# Mutating a nanobody against bacterial thioredoxin

The target was bacterial thioredoxin: MSNEKIININMENFETEILSYNGAVMVDFWADWCGPCKSLAPTIDQIALELGNDMKVCKINVDENQSLAQQFRVMSIPTVVFFKNGEAVNRFVGVREKSEYLDTMKNL

Starting nanobody, numbered sequentially rather than by an antibody scheme: EVQLVESGGGLVQAGGSLRLFCAASGFTDSNSINAWLRQAPGKRREWVALIFGDGNTHYAKSVKDRFTISRDNAKNTVSLQMNSLKPEDTAIYFCAKYSWVGERMKISWGQGTQVTVSS

The predicted pose of the binder on its target:
Amino acid sequence: MSNEKIININMENFETEILSYNGAVMVDFWADWCGPCKSLAPTIDQIALELGNDMKVCKINVDENQSLAQQFRVMSIPTVVFFKNGEAVNRFVGVREKSEYLDTMKNL
Amino acid sequence: EVQLVESGGGLVQAGGSLRLFCAASGFTDSNSINAWLRQAPGKRREWVALIFGDGNTHYAKSVKDRFTISRDNAKNTVSLQMNSLKPEDTAIYFCAKYSWVGERMKISWGQGTQVTVSS
Repeated sequence: MSNEKIININMENFETEILSYNGAVMVDFWADWCGPCKSLAPTIDQIALELGNDMKVCKINVDENQSLAQQFRVMSIPTVVFFKNGEAVNRFVGVREKSEYLDTMKNL
Repeated sequence: EVQLVESGGGLVQAGGSLRLFCAASGFTDSNSINAWLRQAPGKRREWVALIFGDGNTHYAKSVKDRFTISRDNAKNTVSLQMNSLKPEDTAIYFCAKYSWVGERMKISWGQGTQVTVSS
């Protein structure tokens, strides 16, 4: 139930899981070399456990998915992009407090 | 406002080819995603092909090497060349465009065009 709720995104599933999803999604853009991304990862895990089943938490490794990062205008990491009904509606650049992510998702 | 109109659907025998067209009107952003999706009877809508703003293309495994997405920016059109068609390709085909409006990304949908592949 815990980390199994986090969906790892690539070109095979991003349309289905993000663009065609009728609901709220937060997408964490990260890379292995990114220290702040690693410090954020436990927070992302906790958020995934606390959000309702109708809200999604996704992760995109930017080294493996450079075209997606470019297409969504991700210029630095970590960046979390928030989607509602397939549309990008907000983003956080850098690390934020857990409550900011939760409040944003719940108010979408 | 972007408006999308599909054309080129119809009835074709298995093994045949068909070319779909999607005409866009209104503002066109070079950093947009154009996509073809399809919905077969009784199934969820699925993506088929994507073309990114940089021109890179991606295909669902079920259509790779048989379908080709292309974009003509001068005509504001996107096309889907479908070769070696199978009965399981029967579906309503939709074009979609994911465009930036300010800091938000918006989706525009066409109304869909029917493709029927007979055995």

All structures and outcomes described here were predicted computationally, and none was measured in an experiment.

## D29→I

The CDR1 mutation D29→I was predicted to diminish binding relative to the starting design, which served as the first parent. The aspartate had no stable contact with thioredoxin, yet the isoleucine variant could not be placed on the target with confidence. Replacing a charge with a branched hydrocarbon may have disturbed the loop, but the parent's contacts offered no explanation.

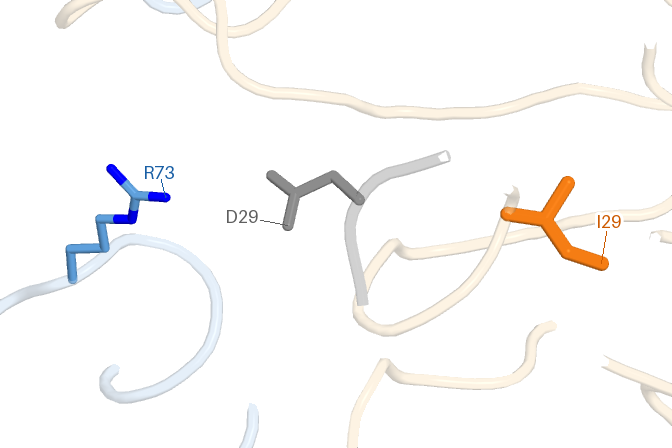
D29→I near target R73, with the variant laid onto the parent's pose, the old side chain in gray, the new one in orange and the target residue in blue. Here and below, any dashes link polar atoms that lie close in one sampled model; the text follows the consensus of the predictions, so the two can differ.

## S32→H/W100→Y

The S32→H/W100→Y variant was a poorer predicted binder. In the parent, S32 in CDR1 only grazed target Q71, whereas W100 in CDR3 hydrogen-bonded to that residue's backbone and lay against target F72 and R73. The variant had no reliable binding geometry. Tyrosine may have been unable to match the broad indole ring and its NH donor, although the histidine could also have contributed.

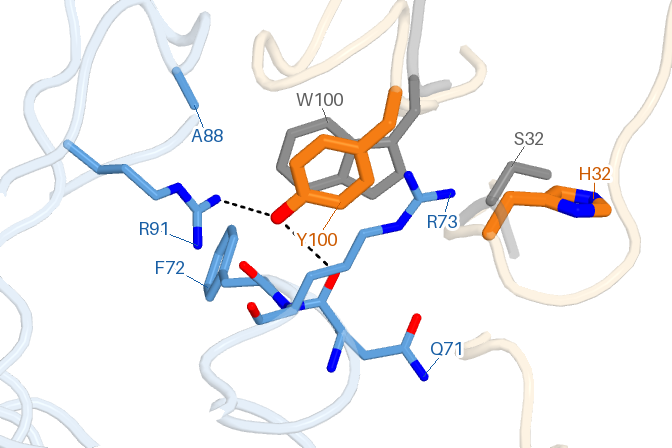
W100→Y and S32→H with target Q71, F72, R73, A88 and R91.

## E103→I/I107→Y

Together, the CDR3 mutations E103→I/I107→Y were predicted to be deleterious. Binder E103 had just brushed target A88, while I107 rested against target G86 and made a backbone hydrogen bond to E87. No trustworthy complex emerged after the change. The aromatic ring may have been too bulky for this edge of the site, but its effect could not be separated from the lost charge.

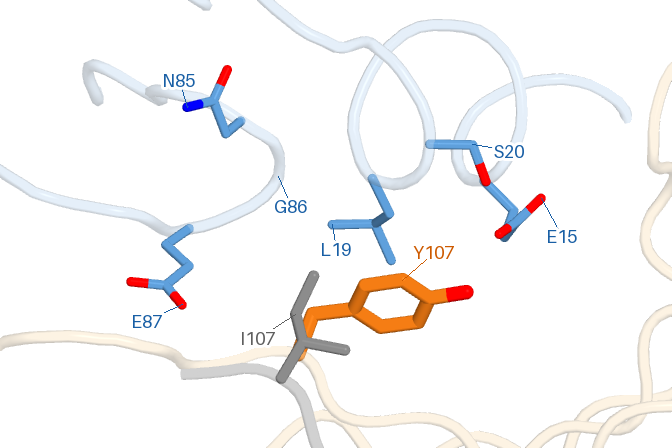
I107→Y with target E15, L19, S20, N85, G86 and E87.

## Y98→V/G102→D

With Y98→V/G102→D in CDR3, the nanobody was expected to be a weaker binder. Its Y98 had hydrogen-bonded to target E15 and leaned on L19, and its G102 had lightly contacted target R73. The variant's placement was uncertain. Valine lacked the tyrosine's reach and hydroxyl, and aspartate would allow fewer backbone conformations than glycine, so either mutation could have been responsible.

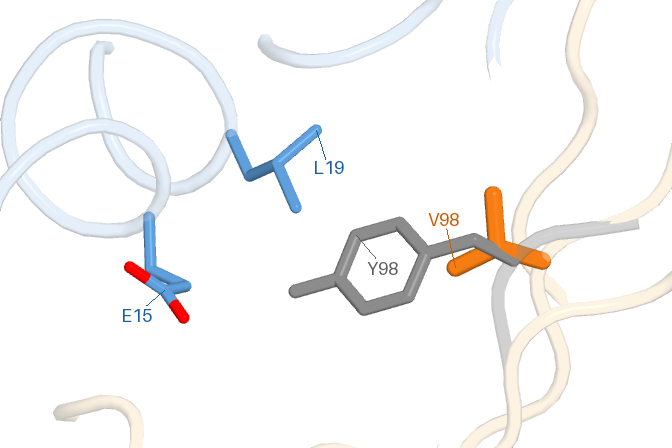
Y98→V with target E15 and L19.

## F52→V

F52→V in CDR2 was predicted to be neutral and was not kept. The phenylalanine had nestled against target M11, S67 and L68, whereas the shorter valine only skimmed M11, S67 and Q71. Meanwhile, binder I33 gained contact with target F14, and binder D54 formed a hydrogen bond to target S67. These gains may have offset the looser fit.

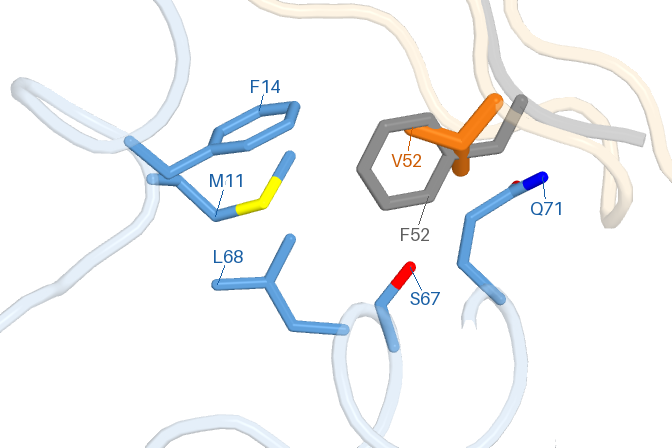
F52→V with target M11, F14, S67, L68 and Q71.

## H58→N/E103→D

H58→N/E103→D was predicted to boost binding, and this variant became the parent. In CDR2, H58 had simply rested against target M11, but N58 hydrogen-bonded to the M11 backbone and to target E15. In CDR3, D103 gave up the glutamate's marginal contact with target A88. Target S67 also gained a hydrogen bond from binder D54 while losing its contact with binder F52. A compact amide plausibly suited the polar groups around target M11, though neither mutation was tried alone.

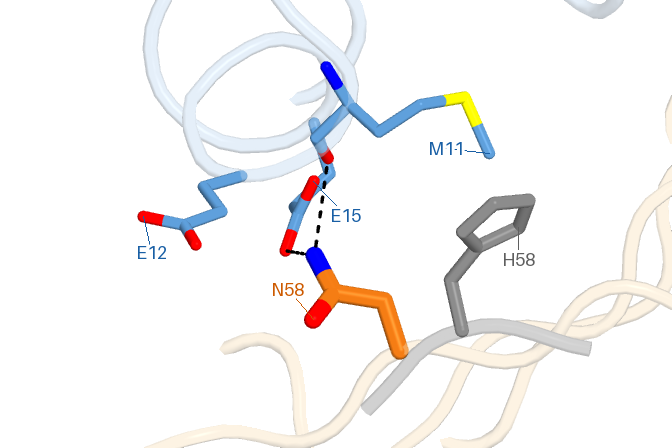
H58→N with target M11, E12 and E15.

## N31→G/R104→I

The N31→G/R104→I variant was expected to be a weaker binder than the new parent. Glycine preserved the CDR1 backbone hydrogen bond to target Q71, and isoleucine in CDR3 lay against target V89 as arginine had. The contacts therefore did not account for the decline, although added loop flexibility or the loss of a positive charge might have mattered.

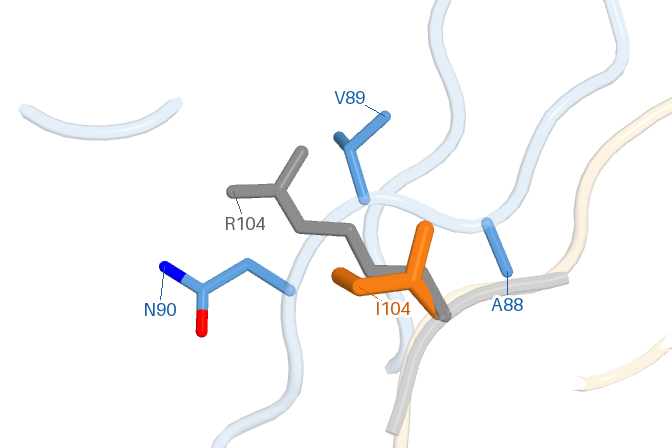
R104→I with target A88, V89 and N90.

## M105→L

M105→L in CDR3 was predicted to diminish binding sharply. Like methionine, leucine sat against target F72 and A88 and kept a backbone-to-backbone hydrogen bond with A88. The losses appeared in CDR2, where binder N56 and N58 no longer hydrogen-bonded to target S67 and E15, respectively. Accommodating a branched side chain in place of the slender methionine may have shifted the nanobody enough to disturb that other loop.

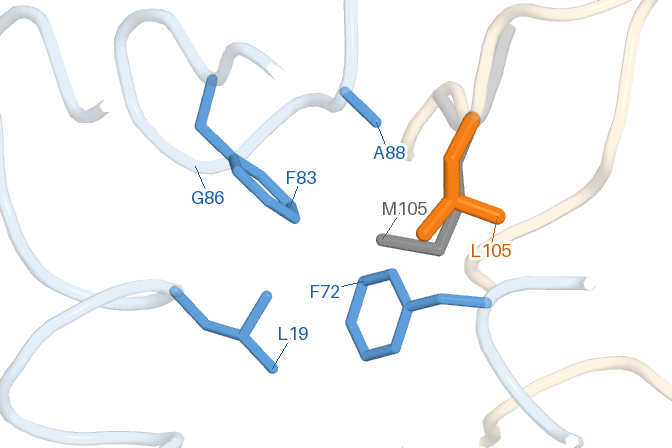
M105→L with target L19, F72, F83, G86 and A88.

## S32→D/Y98→H

Combining S32→D/Y98→H gave a far poorer predicted binder. In this parent, binder S32 made only glancing contact with target Q71, and binder Y98 lay against target L19. The variant could not be positioned reliably. A smaller, more polar ring may have been a poor partner for the leucine, or a carboxylate at the rim of the interface may have been costly to desolvate.

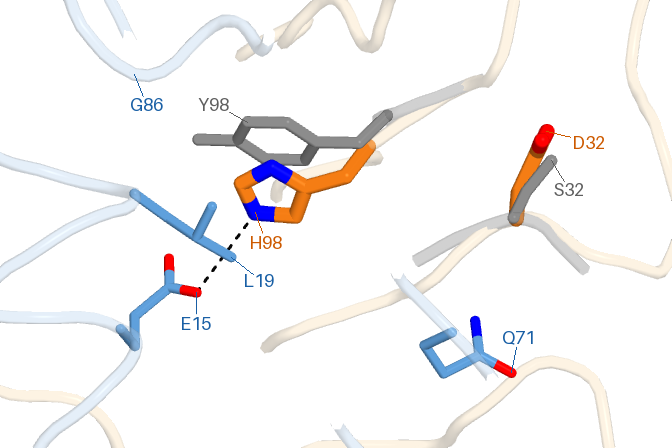
Y98→H and S32→D with target E15, L19, Q71 and G86.

## W100→E

On its own, W100→E was predicted to be deleterious. The CDR3 tryptophan had covered target F72 and R73 and hydrogen-bonded to the Q71 backbone. Glutamate made no lasting contact, not even a salt bridge to that arginine, and the nanobody adopted a different pose. This suggested that the large indole helped hold the binder in its orientation.

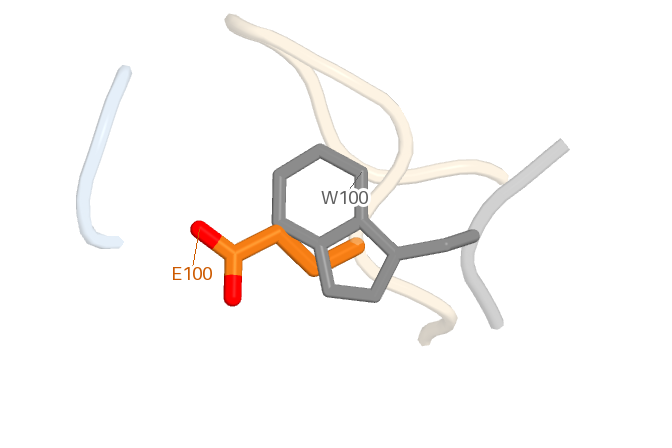
W100→E, with the parent binder laid onto the variant's pose.

## M105→F

The M105→F variant was a poorer predicted binder, though by less than the leucine variant. Phenylalanine retained the methionine's contacts with target F72 and A88, including the main-chain hydrogen bond to A88. No lost interaction explained the result, but a rigid ring may have fitted this hydrophobic patch less comfortably than a flexible chain.

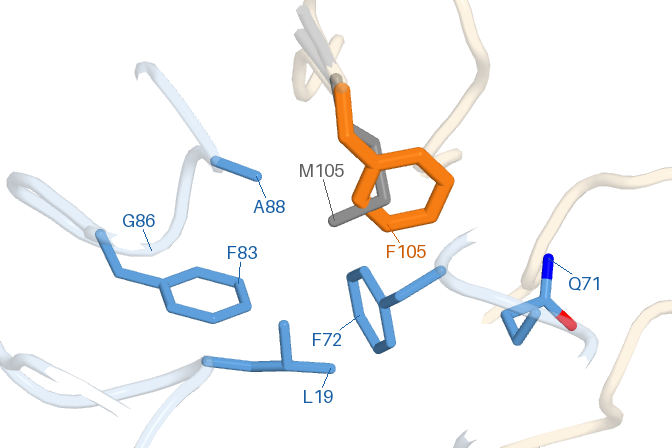
M105→F with target L19, Q71, F72, F83, G86 and A88.

## N31→S/N56→S

N31→S/N56→S was predicted to be strongly deleterious. The backbone of binder N31 had hydrogen-bonded to target Q71, and binder N56 had bonded to target S67. Neither serine held a persistent contact, so CDR1 and CDR2 each lost a link to the same target helix. Serine may have been too short at position 56, while the lost backbone bond at 31 suggested that the loop or the whole binder had moved.

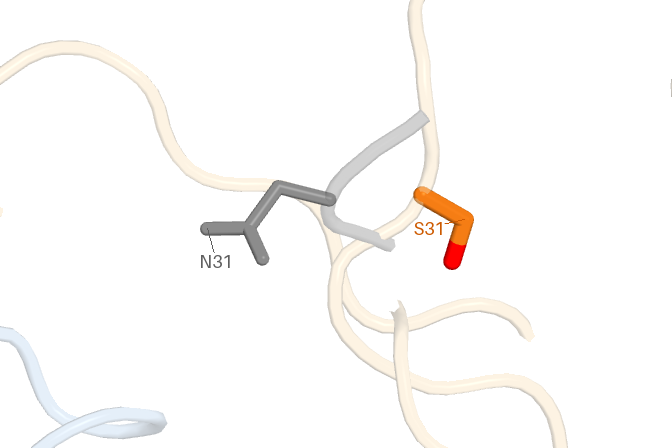
N31→S, with the parent binder superimposed on the variant's pose.

## D54→T/I107→K

The pair D54→T/I107→K was predicted to leave binding about unchanged, and the parent was retained. In CDR2, threonine lost the aspartate's hydrogen bond to target S67 and only brushed S67, Q70 and Q71. In CDR3, lysine kept the isoleucine's contact and backbone hydrogen bond with target E87 and added a hydrogen bond to the backbone of target N85. The loss and gain may have cancelled, or both may have been small.

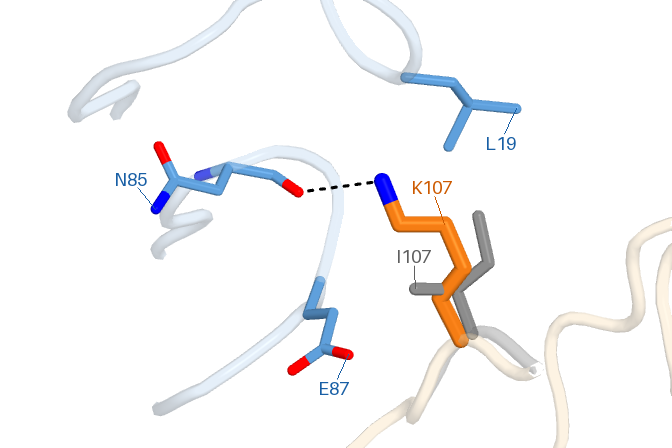
I107→K with target L19, N85 and E87.

## G53→Q

With G53→Q in CDR2, the nanobody was expected to be a much weaker binder. The glycine backbone had hydrogen-bonded to target Q71, and no convincing arrangement was found with glutamine in its place. That close approach probably left little room for a long side chain, or required a backbone conformation that favored glycine.

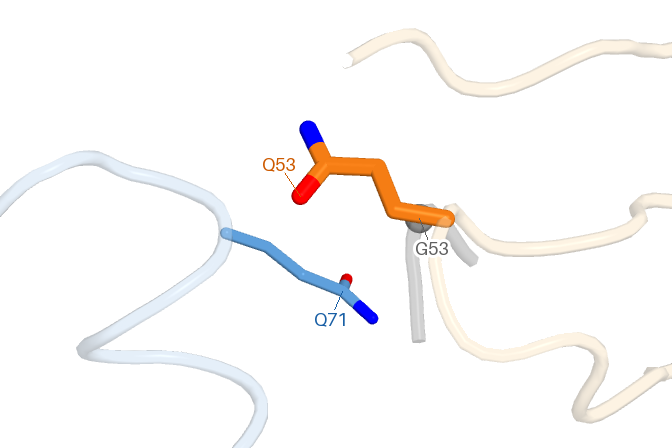
G53→Q with target Q71.

## I107→E

I107→E was predicted to diminish binding greatly. The isoleucine had lain against target E87 and bonded to it through the backbone, whereas the variant had no dependable pose. Repulsion between neighboring carboxylates was a likely cause, consistent with the earlier tolerance of lysine here in a double mutant.

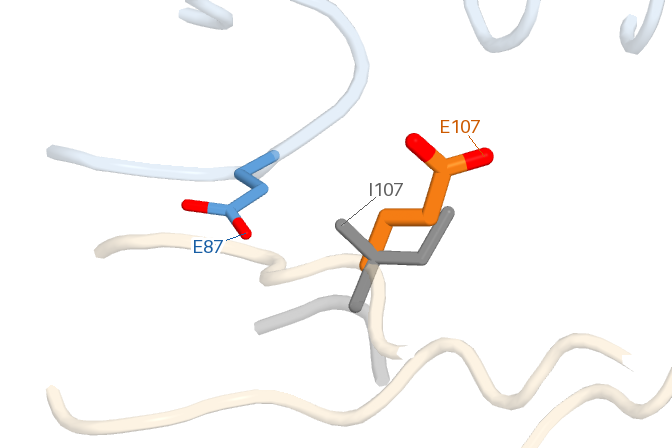
I107→E near target E87, with the variant laid onto the parent's pose.

## M105→Y

M105→Y yielded a much poorer predicted binder. Methionine had fitted against target F72 and A88 and paired with the A88 backbone, but the tyrosine complex could not be modelled with confidence. Since phenylalanine had kept those contacts at a smaller cost, the extra hydroxyl probably added crowding or an unsatisfied polar group to a hydrophobic site.

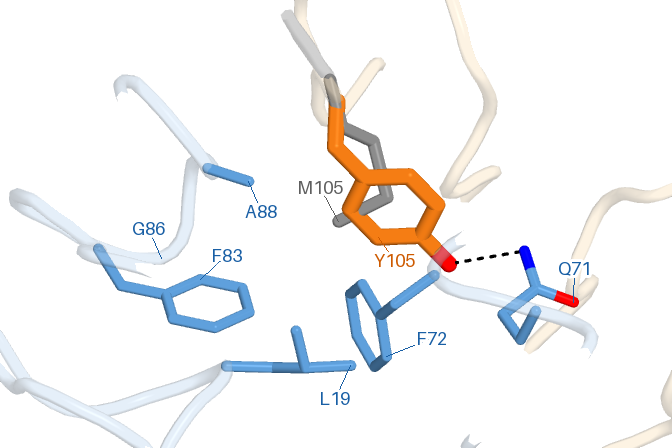
M105→Y with target L19, Q71, F72, F83, G86 and A88.

## I107→V

I107→V was predicted to be beneficial and was carried into the next parent. Valine kept both the contact and the backbone hydrogen bond with target E87, while elsewhere binder N58 lost its hydrogen bond to target E15. These contacts did not explain the gain. The smaller β-branched side chain may have let CDR3 settle more easily along the target strand.

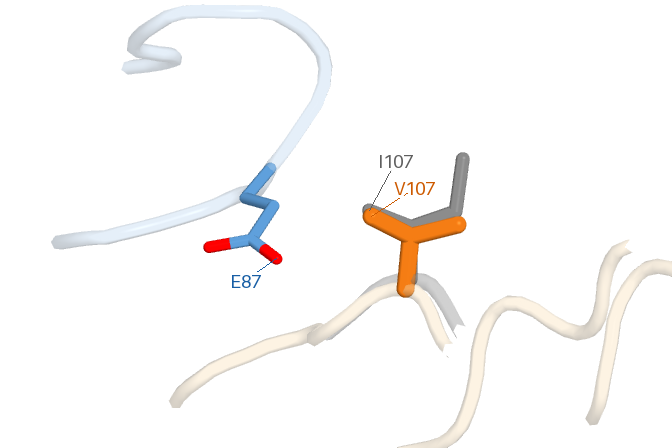
I107→V with target E87.

## F52→L

The F52→L variant was expected to be a stronger binder and replaced the parent. The CDR2 phenylalanine had contacted target M11, F14, L68 and Q71. Leucine exchanged L68 for S67 and kept the rest, and the nearby binder L50 gained contact with target F14. Leucine seemed long enough to fill a site that valine had only skimmed, yet compact enough to let its neighbor approach.

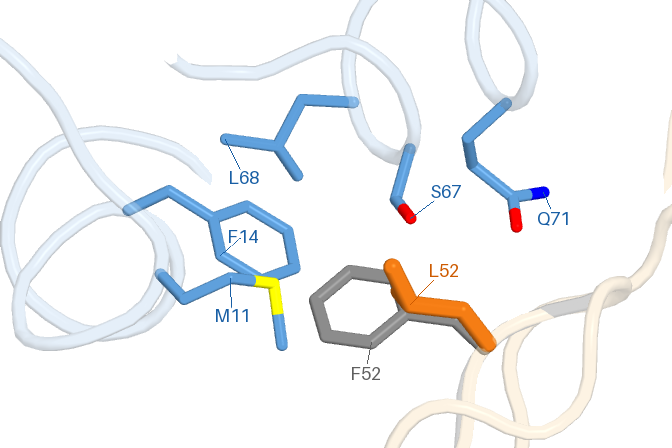
F52→L with target M11, F14, S67, L68 and Q71.

## N58→H/V107→I

N58→H/V107→I, which restored two starting residues, was predicted to be highly deleterious. Histidine lay against target M11 and E12 but lacked the asparagine's hydrogen bond to the M11 backbone. Isoleucine kept the interactions with target E87 and also reached G86, and binder K106 gained a salt bridge to target E87. The added contacts evidently did not compensate. The result agreed with the earlier gains at these positions, without showing which reversal cost more.

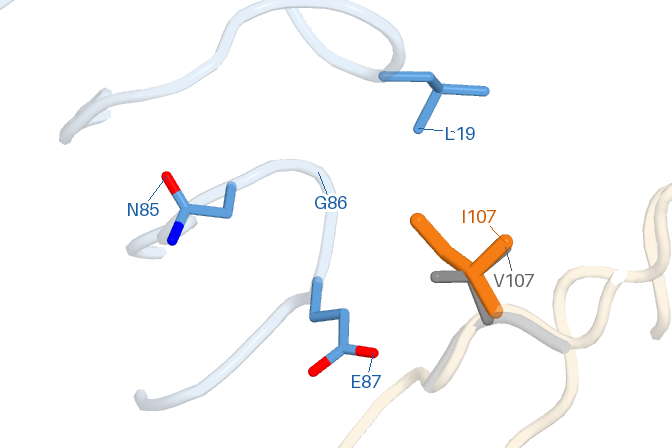
V107→I with target L19, N85, G86 and E87.

## The resulting design

The best design carried F52→L/H58→N/E103→D/I107→V. It was a far better predicted binder than the starting nanobody, and its interface was modelled with confidence.

Final sequence: EVQLVESGGGLVQAGGSLRLFCAASGFTDSNSINAWLRQAPGKRREWVALILGDGNTNYAKSVKDRFTISRDNAKNTVSLQMNSLKPEDTAIYFCAKYSWVGDRMKVSWGQGTQVTVSS

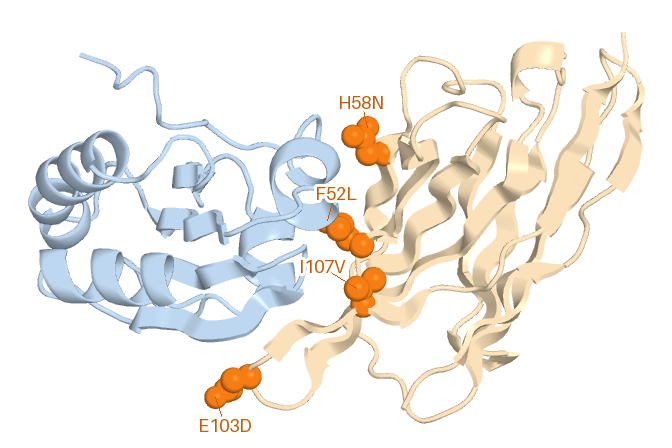
The whole final complex, with thioredoxin in pale blue, the nanobody in pale orange and the side chains that differ from the start as orange spheres.

## What the predictions favored

Around target M11, F14 and the helix bearing S67 and Q71, the predictions favored moderately sized hydrophobic residues surrounded by hydrogen bonds. In the binder, that meant leucine at 52, supported by I33 and L50, and glycine at 53. Asparagines at 31, 56 and 58 were also preferred, although that evidence came from paired mutations. Binder D29 formed a salt bridge with target R73 in the final complex, and isoleucine there had been disfavored.

Along target F72, R73 and the strand from E87 to V89, the predictions favored a CDR3 with tryptophan at 100, flexible methionine at 105 and small, β-branched valine at 107, the last two bonding to the strand through their backbones. Tyrosine at binder position 98, facing target L19, appeared worth keeping, while D103 had no demonstrated role of its own.

The changes to avoid in the binder were a long side chain at 53, leucine or an aromatic ring at 105, glutamate at 100 or 107, and serines at both 31 and 56. Overall, the predictions favored side chains matched to their sites in size and charge, and extra contacts alone did not make a better predicted binder.